Student: The target is a YbaK/aminoacyl-tRNA synthetase-associated domain-containing protein from Actinomycetes.

Its sequence is: MTTPPDAVLGTLSAIPALSRTDLLAEPVAAALASDALEAFVAPIDPGLADTDAFCAHYGVPLDASANAVVVRGVRGDTERFAVCMTLATRRLDVNGAIRKRLDARKASFAPLEEAVTRTGMEYGGITPIGRPADWPIWIDAAVAERPWLCIGSGIRGSKLFVPTATLLSVPGAERVDGLAREIAHEAVEN

The starting minibinder is: NLKELIKILRSLLEEFKSESEEQQEEVYKQFQYYLFNDDDDDSEELDEVVDEFLDAYYEVQYKKQ

Co-folded model of the target and the binder:
Amino acid sequence: MTTPPDAVLGTLSAIPALSRTDLLAEPVAAALASDALEAFVAPIDPGLADTDAFCAHYGVPLDASANAVVVRGVRGDTERFAVCMTLATRRLDVNGAIRKRLDARKASFAPLEEAVTRTGMEYGGITPIGRPADWPIWIDAAVAERPWLCIGSGIRGSKLFVPTATLLSVPGAERVDGLAREIAHEAVEN
Amino acid sequence: NLKELIKILRSLLEEFKSESEEQQEEVYKQFQYYLFNDDDDDSEELDEVVDEFLDAYYEVQYKKQ
Repeated sequence: MTTPPDAVLGTLSAIPALSRTDLLAEPVAAALASDALEAFVAPIDPGLADTDAFCAHYGVPLDASANAVVVRGVRGDTERFAVCMTLATRRLDVNGAIRKRLDARKASFAPLEEAVTRTGMEYGGITPIGRPADWPIWIDAAVAERPWLCIGSGIRGSKLFVPTATLLSVPGAERVDGLAREIAHEAVEN
Repeated sequence: NLKELIKILRSLLEEFKSESEEQQEEVYKQFQYYLFNDDDDDSEELDEVVDEFLDAYYEVQYKKQ
């Protein structure tokens, strides 16, 4: 049995996710079971929603923490969505690479309320596992290169830990180079 | 026109940066309204404003995940 490495878990204790479906959003639990995906869940303090605070408090590396972002693109009457995965240390190229890949004239992050409603997941817990099946999952190269990932569980009170190969095995998942760029440090002017 | 749109989006960006989290979501909805209801395309200045706004929104949104 392969478990998440201590270096990824920090101080958290994770157990097989399907042994604690009360720590998962309903669509996440259903997808894990239906696709027979191996995932581990750890309860967290939901008040530590800030990624920096979460990682600092629990000792989870920022470069193992992947964010799921719902992007909405529009061309005429056509609307398309994708779940885009990037590390907390990088920024998605929504108006460039992602807009073009969606074949959209305009693109932005989906409004948070719409993302919650469309996914059946909580604010702050959005995750690619259990998303609407017709939404592709586009995974930034930096995410795809990690051996293990910390991702949302669909609720604010827990996190999933998955082998990266598990995420890449989800139907509709695809590694995409150039999806994200390095976060430019905002300088404090002296 | 395009110049007016850019002025509006820059003003919304400044408002976004100065507001509380609750008001920031409302400002973002205004940004989306102007962006998605505009017919103009292919402007470097528009792309810059949009990229800056998206980066700013990402900082707020992803602190919650």

Tutor: All structures and outcomes discussed here are computed predictions, plausible but untested by experiment.

Student: What happens when the binder receives p.Tyr28Glu, p.Asp47Thr and p.Gln61Arg?

Tutor: This mutant ranks far worse than the starting design, which remains the parent. In the parent, Tyr28 in helix 2 hydrogen-bonds to the backbone of target Phe109. In helix 3, Asp47 bonds to target Asn95, and Gln61 grazes target Phe109 and Leu112. The mutant cannot be placed reliably, so its contacts cannot show which substitution does the harm.

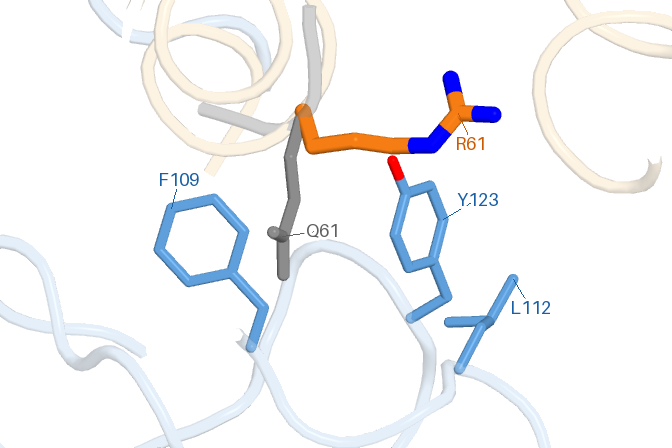
The p.Gln61Arg substitution, with the old side chain gray, the new one orange, and target Phe109, Leu112 and Tyr123 blue. Only one of the repeated predictions is pictured each time, with dashes for its possible hydrogen bonds; only those that persist from model to model count as bonds in the text.

Student: What about p.Asp41Glu, p.Leu54Pro and p.Gln65Leu?

Tutor: They are predicted to weaken binding greatly and are dropped. The parent's Leu54 rests against target Val94, Ser108 and Phe109, while its loop residues Asp41 and Gln65 reach target Arg105 and Gly124/Lys159, respectively. No trustworthy arrangement emerges for the mutant. Proline lacks a backbone hydrogen-bond donor and may disrupt helix 3, though its effect is not isolated.

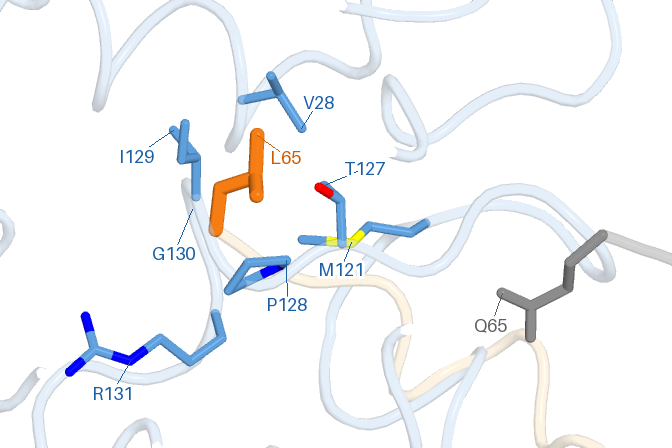
The p.Gln65Leu substitution, with the mutant laid onto the parent's pose and target residues including Met121, Pro128 and Ile129.

Student: And p.Phe36Trp alone?

Tutor: Predicted binding is essentially unchanged, so Phe36 stays. Both rings, projecting from helix 2, cover target Val74, Lys106, Ala107 and Ser108, and tryptophan also reaches target Arg72. This patch seems to accommodate a larger ring without rewarding it.

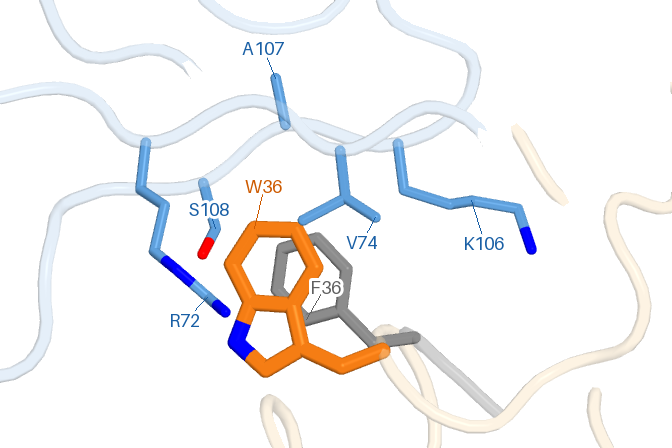
The p.Phe36Trp substitution beside target Arg72, Val74, Lys106, Ala107 and Ser108.

Student: How do p.Asp39Glu, p.Tyr62Leu and p.Lys63Gly fare?

Tutor: They are predicted to improve binding, making this mutant the parent. Binder Asp39 has no lasting contact, whereas Glu39 bonds through its backbone to target Arg105. Leu62 keeps tyrosine's packing against target Val69 but exchanges target Asn67 for Phe109. Gly63 turns a glancing contact with target Thr51 into a backbone hydrogen bond, perhaps because glycine lets the tail bend. No single substitution can take the credit.

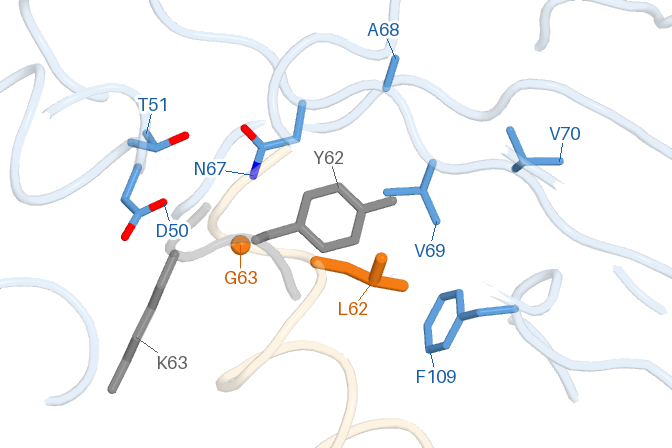
The p.Tyr62Leu and p.Lys63Gly substitutions near target Thr51, Asn67, Val69 and Phe109.

Student: What does p.Gln32Glu do?

Tutor: It is predicted to strengthen binding and is carried forward. Like glutamine, Glu32 in helix 2 hydrogen-bonds to target Ser108 and lies against target Pro111. It gives up a bond to the backbone of target Phe109 but gains a salt bridge with target Arg72. The side chains are nearly the same size, so the complementary charge is the likely benefit.

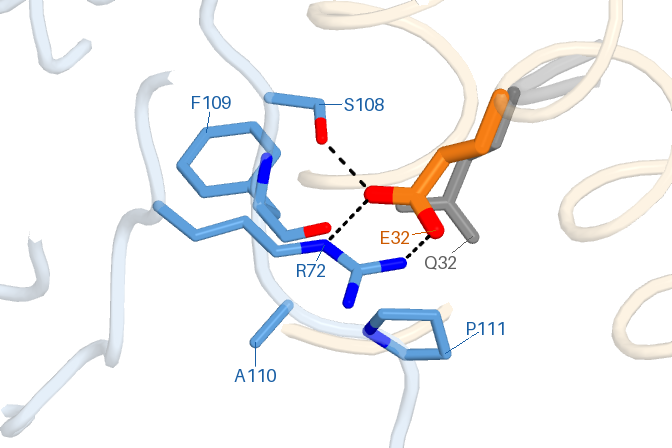
The p.Gln32Glu substitution with target Arg72, Ser108, Phe109 and Pro111.

Student: What comes of p.Tyr28Leu, p.Phe36Tyr and p.Leu54Gln?

Tutor: The mutant ranks far worse, and the parent stands. The parent's Tyr28 lies against target Phe109 and Pro111, its Phe36 covers the patch around target Val74, and its Leu54 meets target Val94 and Phe109. Losing a ring and adding polar groups could spoil that packing, but the mutant's placement is too uncertain to tell.

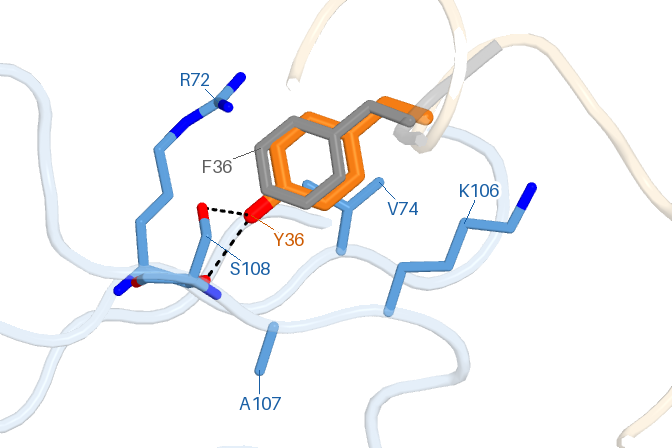
The p.Phe36Tyr substitution with target Arg72, Val74 and Lys106 through Ser108.

Student: And p.Phe36Glu, p.Asp55Glu and p.Tyr58Glu?

Tutor: Together they are predicted to destabilize the complex severely, so none is kept. Binder Glu36 and Glu55 form salt bridges with target Arg72 and Arg91, respectively, and Glu58 in helix 3 still touches target Arg91 and Phe109. However, Phe36's packing against target Val74 and Lys106 through Ser108 disappears. New charge pairs apparently cannot replace the nonpolar surface of the rings.

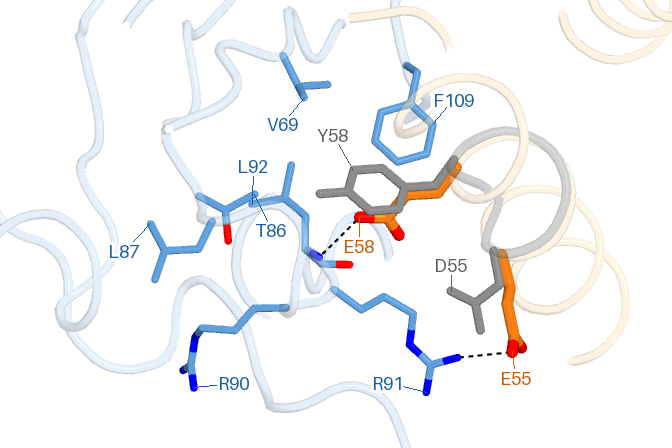
The p.Tyr58Glu and p.Asp55Glu substitutions near target Arg90, Arg91, Leu92 and Phe109.

Student: How about p.Glu32Met, p.Val50Asn and p.Asp51Asn?

Tutor: Predicted binding is much weaker, and the parent is retained. Uncharged Met32 loses the salt bridge to target Arg72 and the bond to target Ser108. In helix 3, Asn50 trades valine's packing against target Asn95 for a bond to the backbone of target Ala107, while Asn51 preserves aspartate's bond to Asn95. Losing the charge at binder position 32 plausibly contributes.

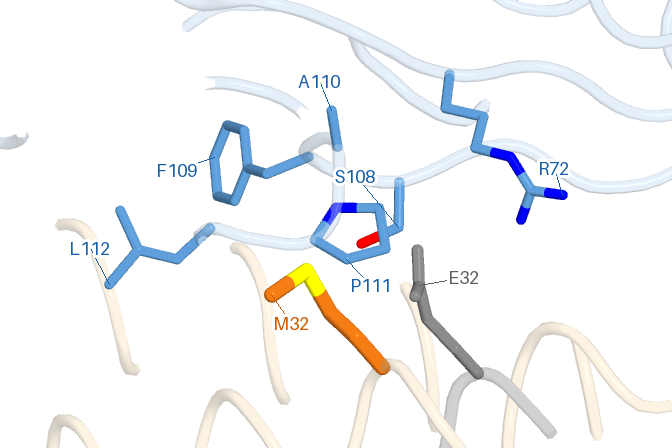
The p.Glu32Met substitution beside target Arg72, Ser108, Phe109 and Pro111.

Student: What follows from p.Glu32Lys, p.Leu62Tyr and p.Lys64Gln?

Tutor: These are predicted to impair binding greatly and are discarded. Lys32 still touches target Ser108, but its positive charge cannot pair with target Arg72 and may repel it. Tyr62 meets target Val69, whereas this parent's Leu62 only skims the surface, and Gln64 loses lysine's contact with target Asp50. Binder Glu25 also releases target Leu112, suggesting that helix 2 sits less snugly.

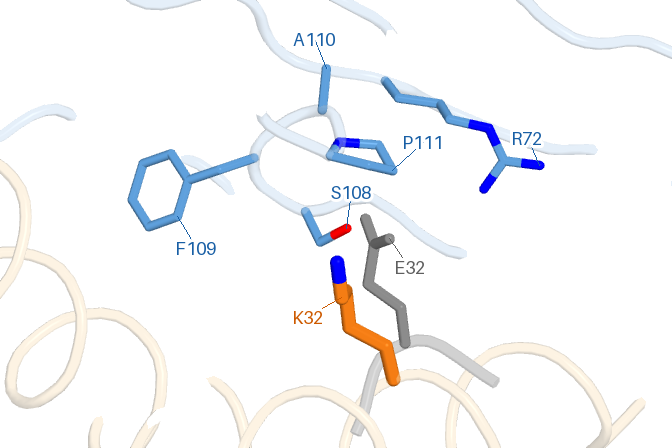
The p.Glu32Lys substitution with target Arg72 and Ser108 through Pro111.

Student: What about p.Glu39Asp, p.Leu54Met and p.Gln61Asp?

Tutor: This mutant ranks far below the parent and is set aside. Asp39 loses the backbone bond to target Arg105, while Met54 keeps leucine's neighbors. The parent's Gln61 touches target Leu112 and bonds to target Tyr123, but Asp61 instead lies near target Asp50. Repulsion between those acids is a reasonable suspect, although the substitutions are not separated.

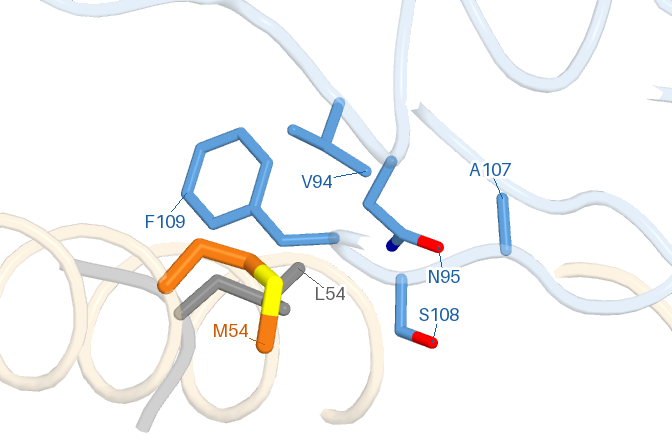
The p.Leu54Met substitution near target Val94, Ser108 and Phe109.

Student: And p.Asp42Leu?

Tutor: It ranks about the same, leaving the parent in place. Loop residue Asp42 has no persistent partner, whereas leucine leans against target Arg99 and Lys106. Extra contact with such flexible side chains may be worth little.

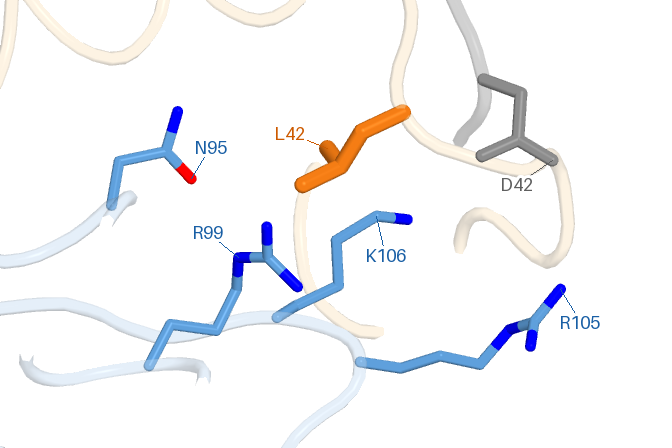
The p.Asp42Leu substitution with target Asn95, Arg99, Arg105 and Lys106.

Student: How do p.Glu32Ser, p.Gln61Ile and p.Lys64Arg compare?

Tutor: They are predicted to weaken binding and are not adopted. Short, neutral Ser32 merely brushes target Ser108 and has no bridge to target Arg72. Ile61 touches target Tyr123 without glutamine's hydrogen bond, and Arg64 loses lysine's packing against target Asp50. The lost polar interactions probably matter, but their shares are unknown.

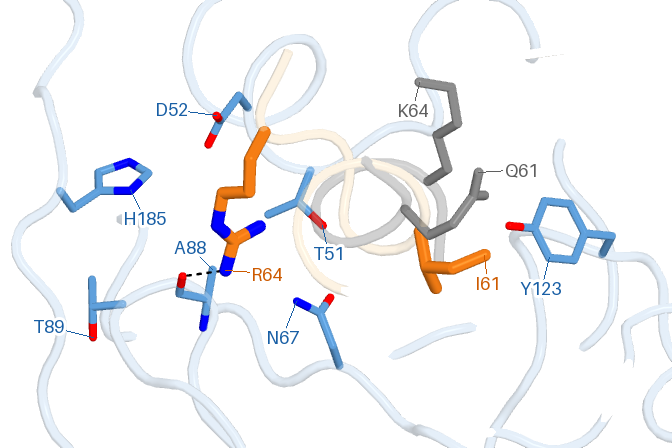
The p.Lys64Arg and p.Gln61Ile substitutions, with the parent laid onto the new pose, near target Thr51, Asp52, Ala88 and Tyr123.

Student: What happens with p.Glu21Asn, p.Leu54Gln and p.Tyr57Gln?

Tutor: A large destabilization of the complex is predicted, so the parent stays. Binder position 21 has no regular contact either way. Gln54 still touches target Val94 and bonds to the backbones of target Asn95 and Ala107, but loses leucine's packing against target Ser108 and Phe109. Gln57 meets Phe109 without tyrosine's ring. Amides seem poor replacements on this nonpolar patch, even when they find hydrogen bonds.

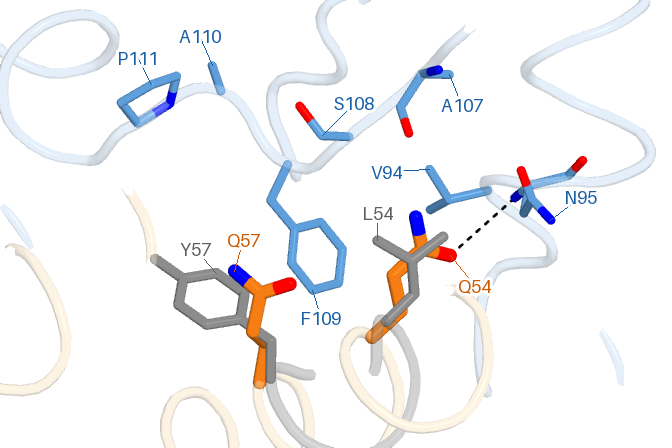
The p.Leu54Gln and p.Tyr57Gln substitutions beside target Val94, Asn95, Ala107 and Phe109.

Student: And p.Phe36Leu, p.Asp38Ser and p.Lys64Arg?

Tutor: This combination is predicted to stabilize the complex and becomes the parent. Leu36 retains phenylalanine's packing against target Val74, Lys106 and Ala107, though not Arg72 or Ser108. In the loop, Ser38 replaces a salt bridge to target Lys106 with a hydrogen bond. Arg64 leaves target Asp50 and finds no stable partner. These contacts are mostly losses and do not explain the gain.

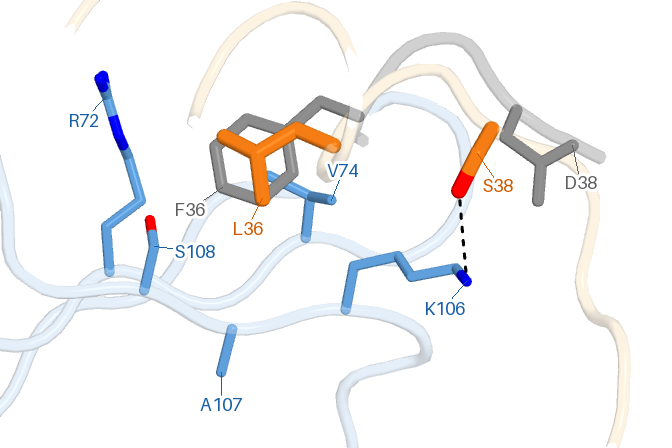
The p.Phe36Leu and p.Asp38Ser substitutions with target Arg72, Val74 and Lys106 through Ser108.

Student: What does p.Gln65Asn do?

Tutor: Predicted binding hardly changes, and Gln65 is kept. Neither amide engages the target consistently from the binder's C terminus, which probably explains the indifference.

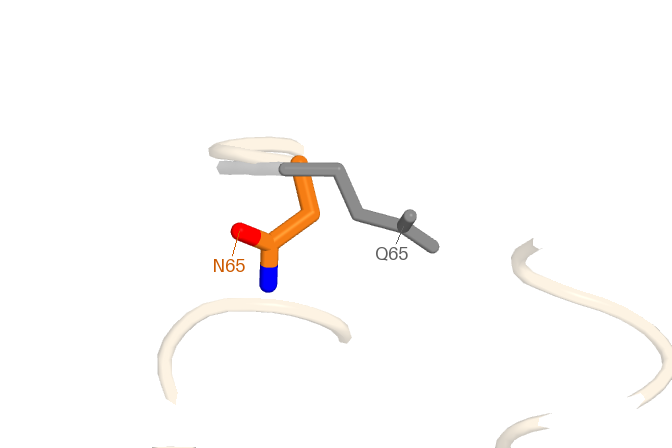
The p.Gln65Asn substitution, with no target residue close enough to draw.

Student: And p.Glu21Asp?

Tutor: It ranks about level with the parent, which is retained. Glu21 in helix 2 only grazes target Tyr123, and the shorter aspartate makes no sustained contact, so little seems to be at stake.

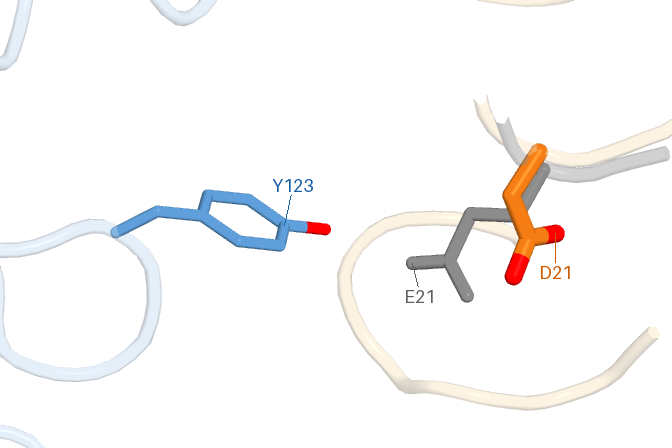
The p.Glu21Asp substitution with target Tyr123.

Student: Which design is best overall?

Tutor: The one carrying p.Gln32Glu, p.Phe36Leu, p.Asp38Ser, p.Asp39Glu, p.Tyr62Leu, p.Lys63Gly and p.Lys64Arg. It ranks far better than the start, and its interface is predicted with confidence.

Its sequence is: NLKELIKILRSLLEEFKSESEEQQEEVYKQFEYYLLNSEDDDSEELDEVVDEFLDAYYEVQLGRQ

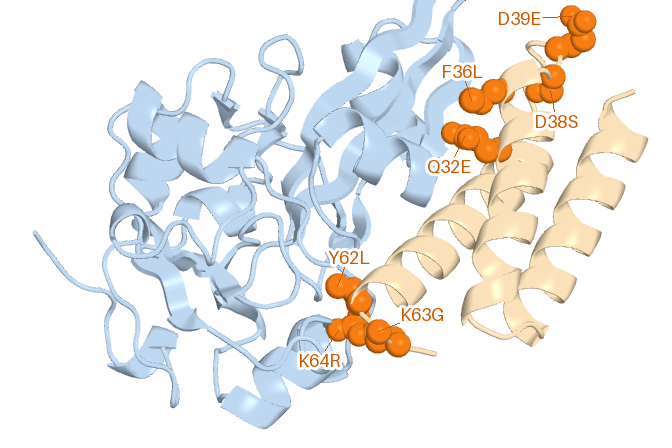
The whole final complex, with the target pale blue, the binder pale orange, and side chains that differ from the start as orange spheres.

Student: So what does this target want from a binder?

Tutor: The predictions favor nonpolar packing around target Phe109, supplied by binder Tyr28, Leu54, Tyr57 and Tyr58. They also favor a hydrophobic residue at binder position 36, facing target Val74, where leucine, phenylalanine and tryptophan all appear to fit.

Around that center, they favor acidic and polar side chains. The clearest case is binder Glu32 opposite target Arg72, the only gain traced to a single substitution. In the best model, binder Asp40, Asp55 and Glu59 pair with target Arg105, Arg181 and Arg91, respectively, while binder Lys29 pairs with target Glu113. Binder Glu25, Ser38 and Asp47 add hydrogen bonds to target Leu112, Lys106 and Asn95.

The predictions disfavor removing the acid at binder position 32, proline or glutamine at 54, acids in place of the interface rings, and aspartate at 61 near target Asp50. Each of those warnings comes from combined substitutions, so each remains an inference.